# Mutating a minibinder against anthranilate synthase

Target, anthranilate synthase (possibly a single domain): MILLIDNYDSFSYNLYQMIGELNLDINVIRNDELTLSEIKRLSPKFIVISPGPGRPNDAGLSVDIIKNFYKKIPILGICLGHQSIYEAFGGEIIYSKRLVHGKSSNIEIDNENILFNNLENEISVGRYHSLSVNKENIPEDISIIAKSKDDNEIMAICHRKYPVYGLQFHPESILTPNGDNIVKNFFRGFKS

Starting binder: DPEEYARFNRAITAAYKALVELFPEYRRLLKNGEISEEEFAAFKRENRSAFRALQKIELEFMNR

A model of the two together, with the target as the first chain:
Amino acid sequence: MILLIDNYDSFSYNLYQMIGELNLDINVIRNDELTLSEIKRLSPKFIVISPGPGRPNDAGLSVDIIKNFYKKIPILGICLGHQSIYEAFGGEIIYSKRLVHGKSSNIEIDNENILFNNLENEISVGRYHSLSVNKENIPEDISIIAKSKDDNEIMAICHRKYPVYGLQFHPESILTPNGDNIVKNFFRGFKS
Amino acid sequence: DPEEYARFNRAITAAYKALVELFPEYRRLLKNGEISEEEFAAFKRENRSAFRALQKIELEFMNR
Repeated sequence: MILLIDNYDSFSYNLYQMIGELNLDINVIRNDELTLSEIKRLSPKFIVISPGPGRPNDAGLSVDIIKNFYKKIPILGICLGHQSIYEAFGGEIIYSKRLVHGKSSNIEIDNENILFNNLENEISVGRYHSLSVNKENIPEDISIIAKSKDDNEIMAICHRKYPVYGLQFHPESILTPNGDNIVKNFFRGFKS
Repeated sequence: DPEEYARFNRAITAAYKALVELFPEYRRLLKNGEISEEEFAAFKRENRSAFRALQKIELEFMNR
């Protein structure tokens, strides 16, 4: 069962559709709907944290979910979810150099990382954000696995030890042609 | 116009929600044998196409 944490964002519907095509069992909860104990009892095999408005502190339990489950459950965070992962491990969230609303960027990816298996080292992605992770003082436990070519922003991160992945870009967007492959790589790379 | 944005967001969200709610229904039909695997695959393609069309409308609105 996949647990999708909806941060009150319309992109959660697009994520649901994209994951639903994989014939995977999905349970959607809002970021303030269940306690950590209730989530633990659900025993999800994967956690996906949606985009959403505001900062990680505005995203209900999203940061706490990451801190409590990252050693036991694979986690994928999109946009705000990516930022929540960065903050959970001690990173800072800042305003982006430029506001990006529904624009494509070419990004360089580490295609030796399992998340980007079978992709070229440069792909086009859709971006919808005004906040970014601060690339000064990157948390010790976080590796950078993608950067944008145009504004040199961090576009993807992973934990060095556990299967925790963040994407600043939106794999569920029509502006991200390879988005299906990235999401498939996450689920197929970390359990059957 | 903030009011136009709010009306648009409500409409697009309602459309997305309607498309999402079709998934559990079609999974039930497949599980009960009321539709074939081929019919379910066709539904998935049509549903994806509808989602992509809504995203194009949304992008056009954002870039006005």

All structures and outcomes here are computed predictions, and none was checked at the bench.

## Around target Asn14 and Gln17

The first mutant combined Phe51Val and Gln55Ser on the binder's second helix. Phe51 had rested against target Tyr13, Asn14 and Gln17, while Gln55 had hydrogen bonded to the backbone of target Glu172 and Ile174. In the model, the pair seemed to hurt, so it was dropped. Val51 kept contact with Asn14 and Gln17, and Ser55 bonded to Asn14 instead of the loop. Serine was probably too short to reach that backbone, though either mutation could have caused the loss.

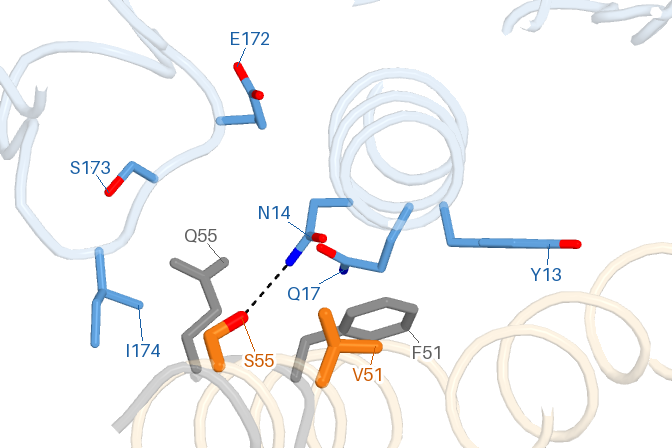
Phe51Val and Gln55Ser near target Asn14, Gln17 and Ile174, with old side chains gray, new ones orange and target residues blue. These views use one predicted model apiece and draw its polar contacts as dashes; some don't hold up in repeat predictions, and the text doesn't count them.

Next came Tyr16Arg, on the first helix, with Phe51Trp. Both original rings had touched target Tyr13 and Asn14. The way I read the prediction, this was a large loss for binding. The mutant could not be placed reliably on the target, leaving no contacts to interpret. Tryptophan may have been too bulky, but its effect could not be separated from the arginine's.

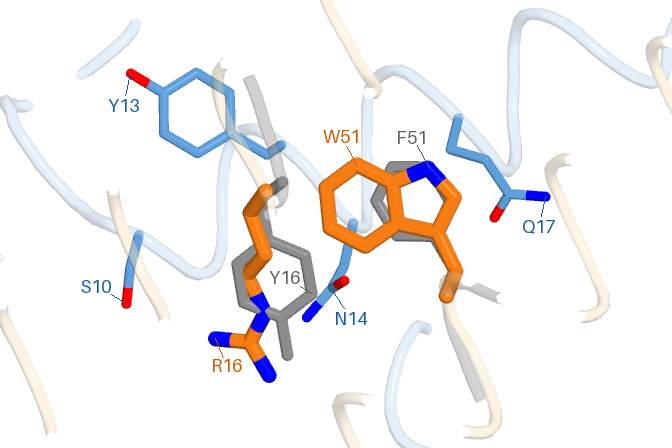
Tyr16Arg and Phe51Trp with target Ser10, Tyr13, Asn14 and Gln17.

Phe23Met replaced a first-helix ring that lay across target Tyr16, Gln17 and Gly20. With the binder carrying it, affinity was predicted to hold about steady, and the starting design remained the parent sequence. Met23 only grazed target Gly20 and Glu21, while binder Gln55 gained a hydrogen bond to target Asn14 and binder Met62 reached target His101. Those gains may have offset the looser packing.

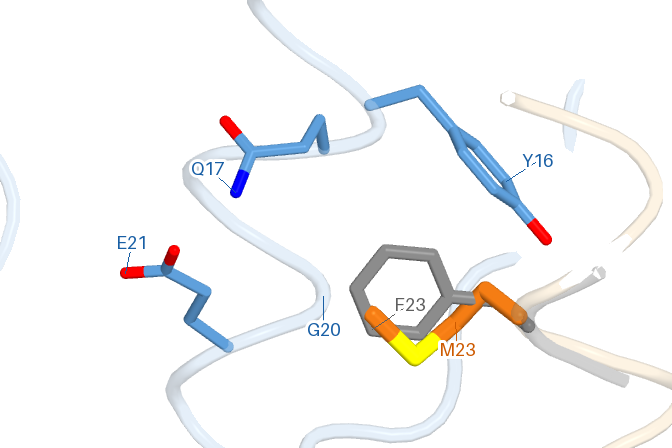
Phe23Met beside target Tyr16, Gln17, Gly20 and Glu21.

## The target loop around Ile174

Lys56Tyr and Leu59Tyr put two rings on the second helix. Lys56 had leaned on target Ile174, and Leu59 had nestled among target Gly102, Tyr128, Ile174 and Leu175. The change appeared to hurt predicted binding, and no trustworthy bound arrangement emerged. My guess is that tyrosine fitted poorly in the space leucine had filled, although neither mutation was tried alone.

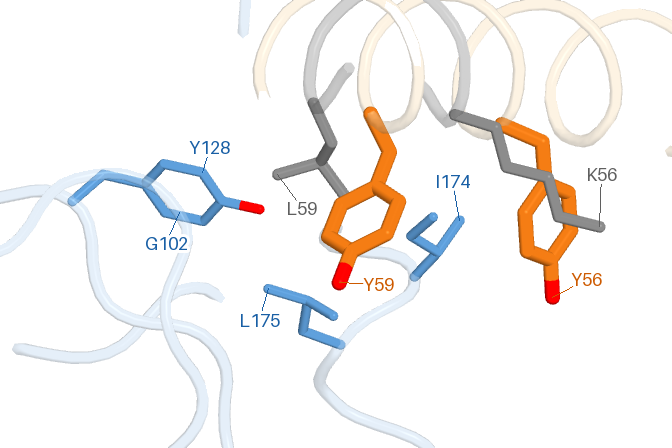
Lys56Tyr and Leu59Tyr with target Gly102, Tyr128, Ile174 and Leu175.

Arg52Ile changed another second-helix residue lying against target Ile174. As I saw it, this was a non-event for modelled binding, and it was not kept. Ile52 touched the same residue, and binder Met62 picked up target His101. The contact with Ile174 presumably needed only some hydrocarbon surface, which either isoleucine or the stem of arginine could supply.

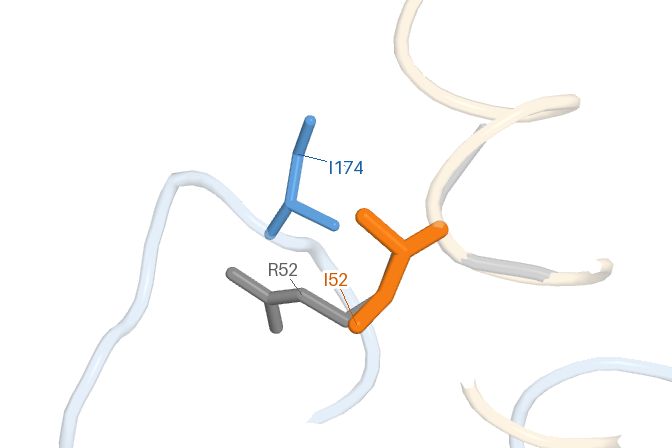
Arg52Ile next to target Ile174.

## Along the target helix from Ser10 to Glu21

Tyr16Lys was paired with Phe40Tyr on the second helix. Binder Tyr16 had packed against target Tyr13 and Asn14, whereas Phe40 had only brushed target Asn23. With these mutations, affinity was predicted to rise, and the mutant became the parent sequence. Lys16 still lay along Tyr13 but now hydrogen bonded to Asn14, and Tyr40 bonded to Asn23. Lysine offers a carbon chain for an aromatic neighbour and an amine for a polar one, which plausibly suited this spot. Either new bond could have contributed.

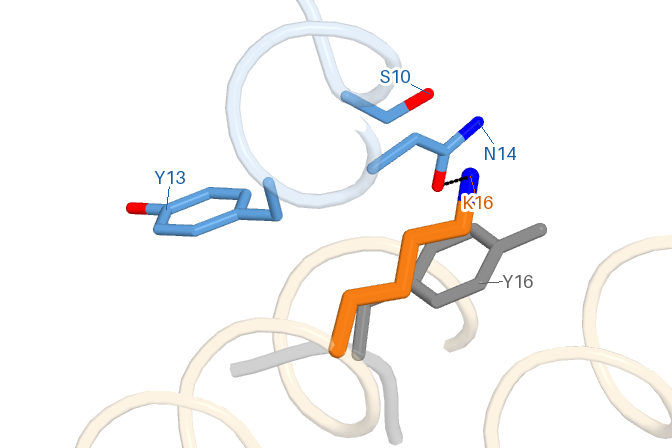
Tyr16Lys with target Ser10, Tyr13 and Asn14.

On that background came Arg27Ile and Arg48Asn. Arg27, on the first helix, had skimmed target Tyr16, Gly20, Asn23 and Leu24, and Arg48, on the second, had formed a salt bridge with target Glu21. The combination seemed to weaken computed binding. Ile27 found no lasting partner, and Asn48 still touched Glu21 but had no charge to pair with it. The missing salt bridge looked the likelier cause.

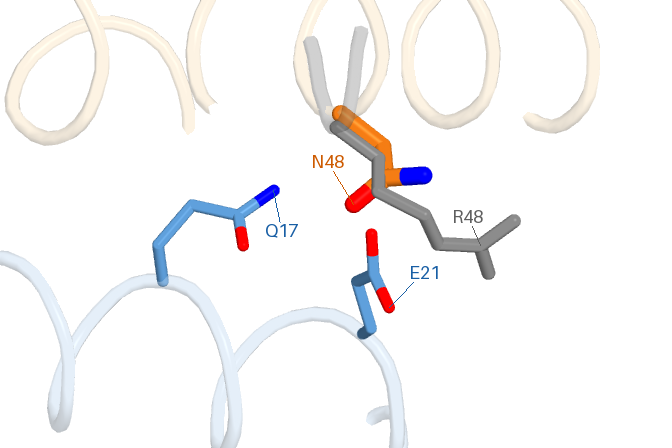
Arg48Asn, from the double mutant, with target Gln17 and Glu21.

Thr13Tyr and Lys17Met altered two first-helix residues that both sat against target Tyr13. To my eye, the prediction showed a loss for binding. The binder's new tyrosine hydrogen bonded to target Asp6 and covered target Asp9, Ser10 and Tyr13, while Met17 kept the old contact and binder Lys16 gained a bond to Ser10. Farther along, binder Val20 lost target Gln17 and binder Phe23 lost target Glu21. The larger ring may have shifted the helix, gaining contacts in one place at a cost in another.

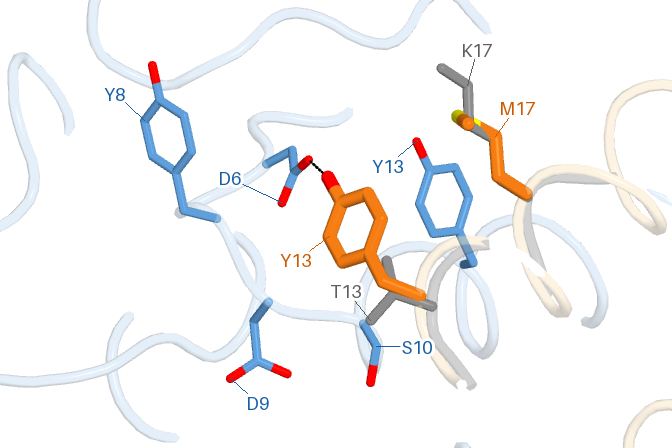
Thr13Tyr and Lys17Met near target Asp6, Asp9, Ser10 and Tyr13.

Arg48Asn was then tried alone, again replacing the salt-bridge partner of target Glu21. With asparagine there, affinity was expected to fall. Asn48 stayed against Glu21 without the ion pair, binder Phe23 slipped off target Gly20 and Glu21, and binder Leu59 left target Tyr128. This mutation was therefore harmful without Arg27Ile, which suggested that the acidic site favored a long, positively charged partner.

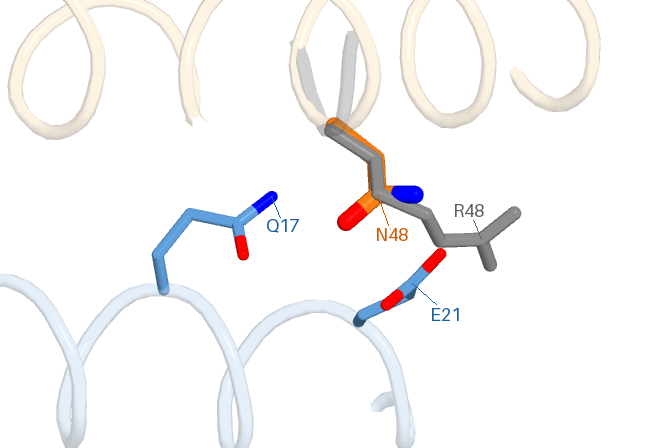
Arg48Asn alone, with target Gln17 and Glu21.

## Between the target helix and loop

Gln55Leu and Leu59Ala came together. In the parent sequence, Gln55 touched target Asn14 and bonded to the backbone of target Ile174, while Leu59 filled the patch by target Tyr128 and Leu175. The pair seemed to hurt in the model. Leu55 made only glancing contacts, Ala59 made no consistent ones, and binder Arg52 came away from Ile174. Leucine's side chain cannot hydrogen bond and alanine has little reach, so both probably played a part.

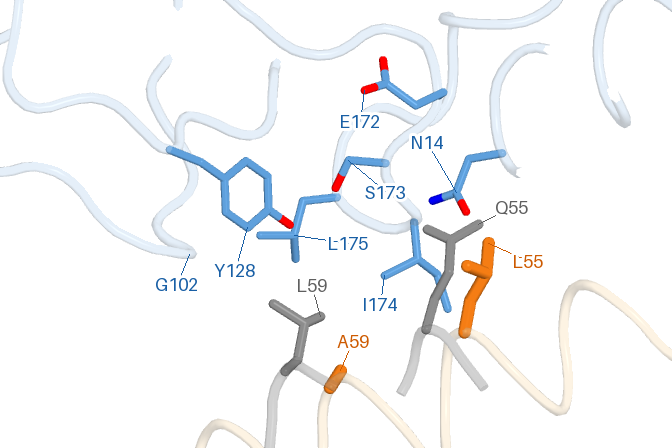
Gln55Leu and Leu59Ala with target Asn14, Tyr128, Ile174 and Leu175.

Arg48Lys and Gln55Thr changed the residues holding target Glu21 and the target Ile174 backbone, respectively. I read the computed result as a loss for binding. Lys48 still touched Glu21 but formed its salt bridge with target Asp180. Thr55 bonded to target Asn14 and gave up the loop backbone, much as serine had. Binder Lys16 gained contacts with target Ser10 and Asn14, evidently without making up the difference. I suspected the shorter side chain at 55, though this mutant did not isolate it.

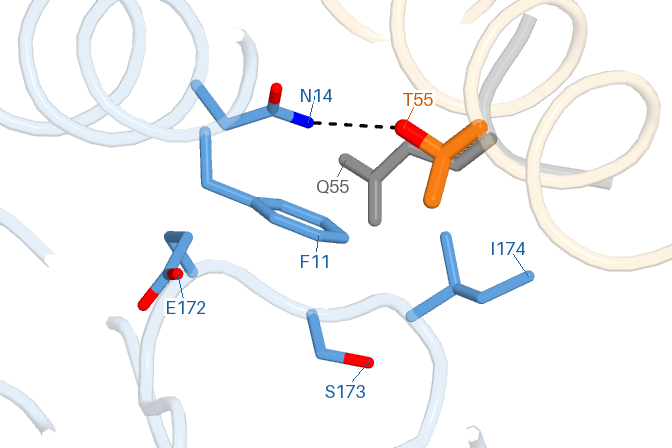
Gln55Thr among target Phe11, Asn14, Glu172, Ser173 and Ile174.

Phe51Tyr added a hydroxyl to the ring resting on target Tyr13, Asn14 and Gln17. With the binder carrying it, predicted affinity fell sharply. Tyr51 kept that packing and even added hydrogen bonds to Asn14 and to the backbone of Tyr13 and Asn14. However, binder Gln55 lost its backbone bond to target Ile174, binder Arg52 lost Ile174 too, and binder Phe23 left Gln17. Making room for the hydroxyl probably displaced the binder, and burying a polar group also costs it its contact with water.

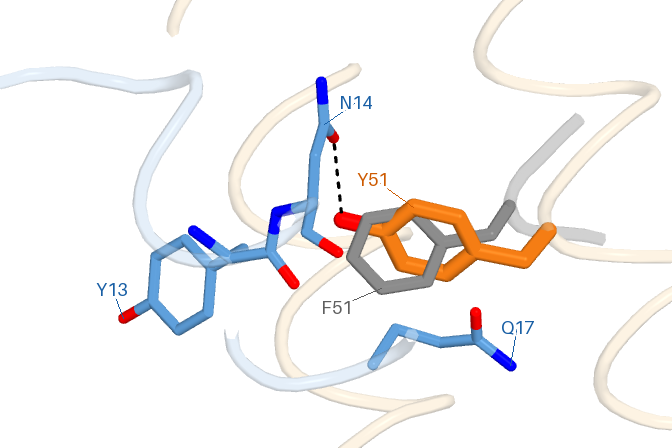
Phe51Tyr against target Tyr13, Asn14 and Gln17.

## Around target Gln17 and Glu21

Phe23Met returned, now with Phe51Met. Phe23 had covered target Tyr16, Gln17, Gly20 and Glu21, and Phe51 had met target Tyr13, Asn14 and Gln17. The double change seemed to help predicted binding, and it became the parent sequence. Met23 gave up Glu21 and Met51 gave up Tyr13, and some packing was lost elsewhere, but binder Thr13 reached target Ser10 while binder Lys16 bonded to Ser10 and packed against Asn14. Flexible methionines may have let the helices settle better. Phe23Met had been neutral on an earlier background and Phe51Met was never tried alone, so the credit belonged to the pair.

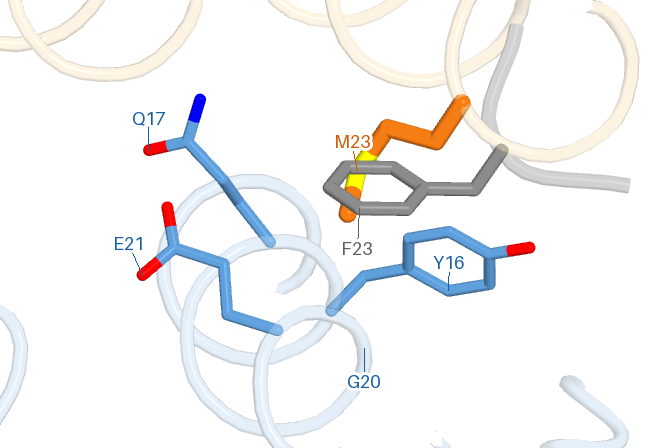
Phe23Met, from the double mutant, with target Tyr16, Gln17, Gly20 and Glu21.

Lys44Met and Arg48Lys followed on the second helix. Lys44 had only just reached target Glu21, and Arg48 by now bridged both Glu21 and target Asp180. The way I saw it, this was a non-event for predicted binding, so the parent sequence stood. Met44 packed against Glu21, Lys48 kept both salt bridges, and binder Asn47 gained a hydrogen bond to target Gln17. Positive charge at 48 apparently mattered more than which residue supplied it.

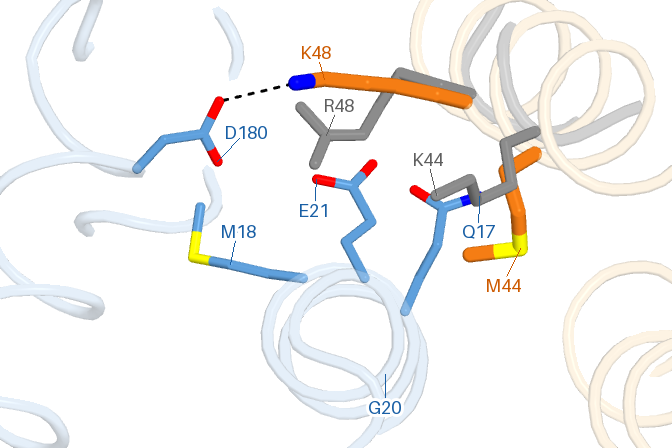
Lys44Met and Arg48Lys near target Gln17, Glu21 and Asp180.

Lys44Met was also combined with Lys31Arg. Lys31, on the first helix, had no regular target partner, and Lys44 had its faint contact with target Glu21. With both mutations, affinity was expected to stay about level, and neither was kept. Arg31 remained off the interface and Met44 only grazed Glu21, although binder Asn47 again gained a bond to target Gln17. Both positions were probably too peripheral to matter much.

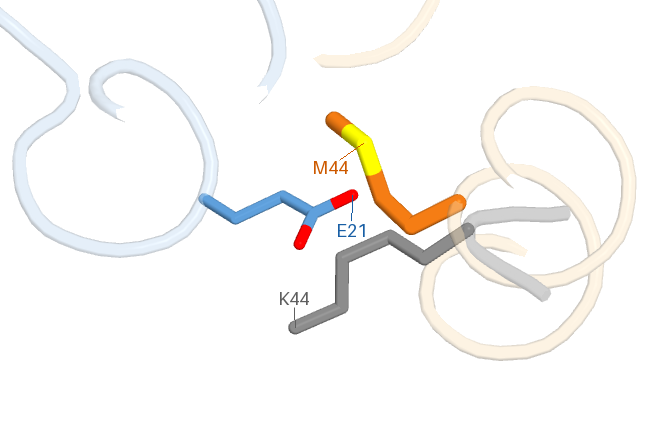
Lys44Met beside target Glu21.

## The two ends of the target helix

Lys16Leu and Lys17Gln replaced neighbouring lysines that both lay against target Tyr13, with Lys16 also hydrogen bonding to target Ser10 and Asn14. In the model, the change appeared to hurt badly. Leu16 kept only Tyr13, while Gln17 retained its packing and added a bond to that tyrosine. Binder Asn47 also lost its backbone bond to target Gln17. The missing amine at 16 was my leading explanation, though removing two positive charges together could also have mattered.

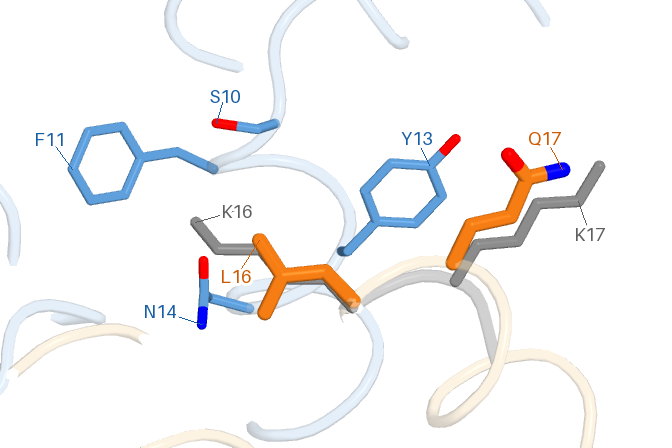
Lys16Leu and Lys17Gln with target Ser10, Phe11, Tyr13 and Asn14.

Arg27Ser shortened a side chain that, in this parent sequence, hydrogen bonded to the backbone of target Gly20. I read the prediction as a gain for binding, and the mutation was kept. Ser27 merely brushed target Leu24, but binder Met23 now packed against Leu24 and binder Val20 regained target Gln17. Removing the bulky arginine may have let the first helix sit closer, which would have been worth more than the lost bond.

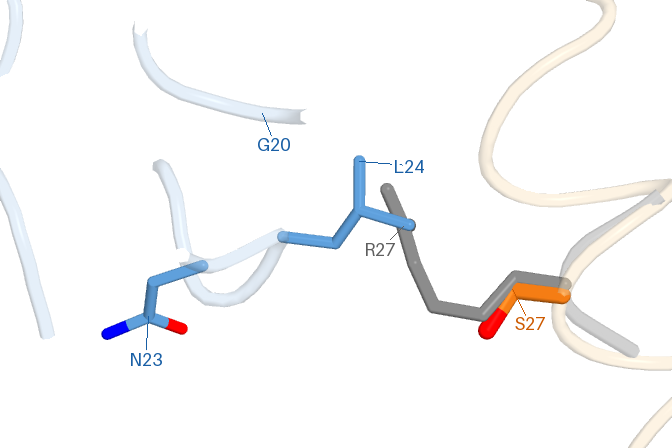
Arg27Ser near target Gly20, Asn23 and Leu24.

## The whole interface

The best design carried Tyr16Lys, Phe23Met, Arg27Ser, Phe40Tyr and Phe51Met. Its predicted binding was far better than the starting design's, and its interface was modelled with confidence.

Final binder: DPEEYARFNRAITAAKKALVELMPEYSRLLKNGEISEEEYAAFKRENRSAMRALQKIELEFMNR

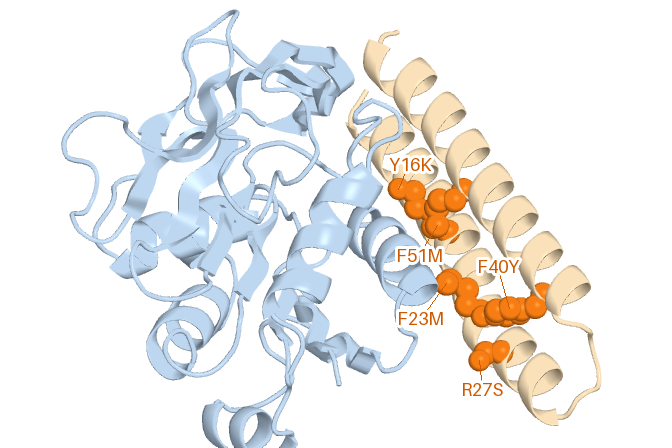
The final complex, with the target pale blue, the binder pale orange and side chains that differ from the start shown as orange spheres.

On the binder's first helix, the predictions favored lysine at 16, long enough to lie along target Tyr13 and polar enough to bond with target Ser10 and Asn14. Binder Thr13, Lys17, Val20 and Met23 supplied the surrounding packing, and a small serine did better than arginine at 27.

On the second helix, they favored a positive charge at 48 for target Glu21 and Asp180, and a nonpolar methionine or phenylalanine at 51, with methionines at both 23 and 51 doing best. They also favored glutamine at 55 to reach the backbone of target Glu172 and Ile174, and leucine at 59 for the patch formed by target Gly102, Tyr128, Ile174 and Leu175. Binder positions 31, 44 and 52 tolerated the substitutions tried.

The clearest things to avoid, by these predictions, were tyrosine at 51 and a neutral asparagine at 48. Double mutants also argued, less directly, against large rings at 13 or 59, tryptophan at 51, leucine at 16, alanine at 59, and short or nonpolar residues at 55. Extra hydrogen bonds did not appear to help when they came with a loosened hold on the target's helix or loop.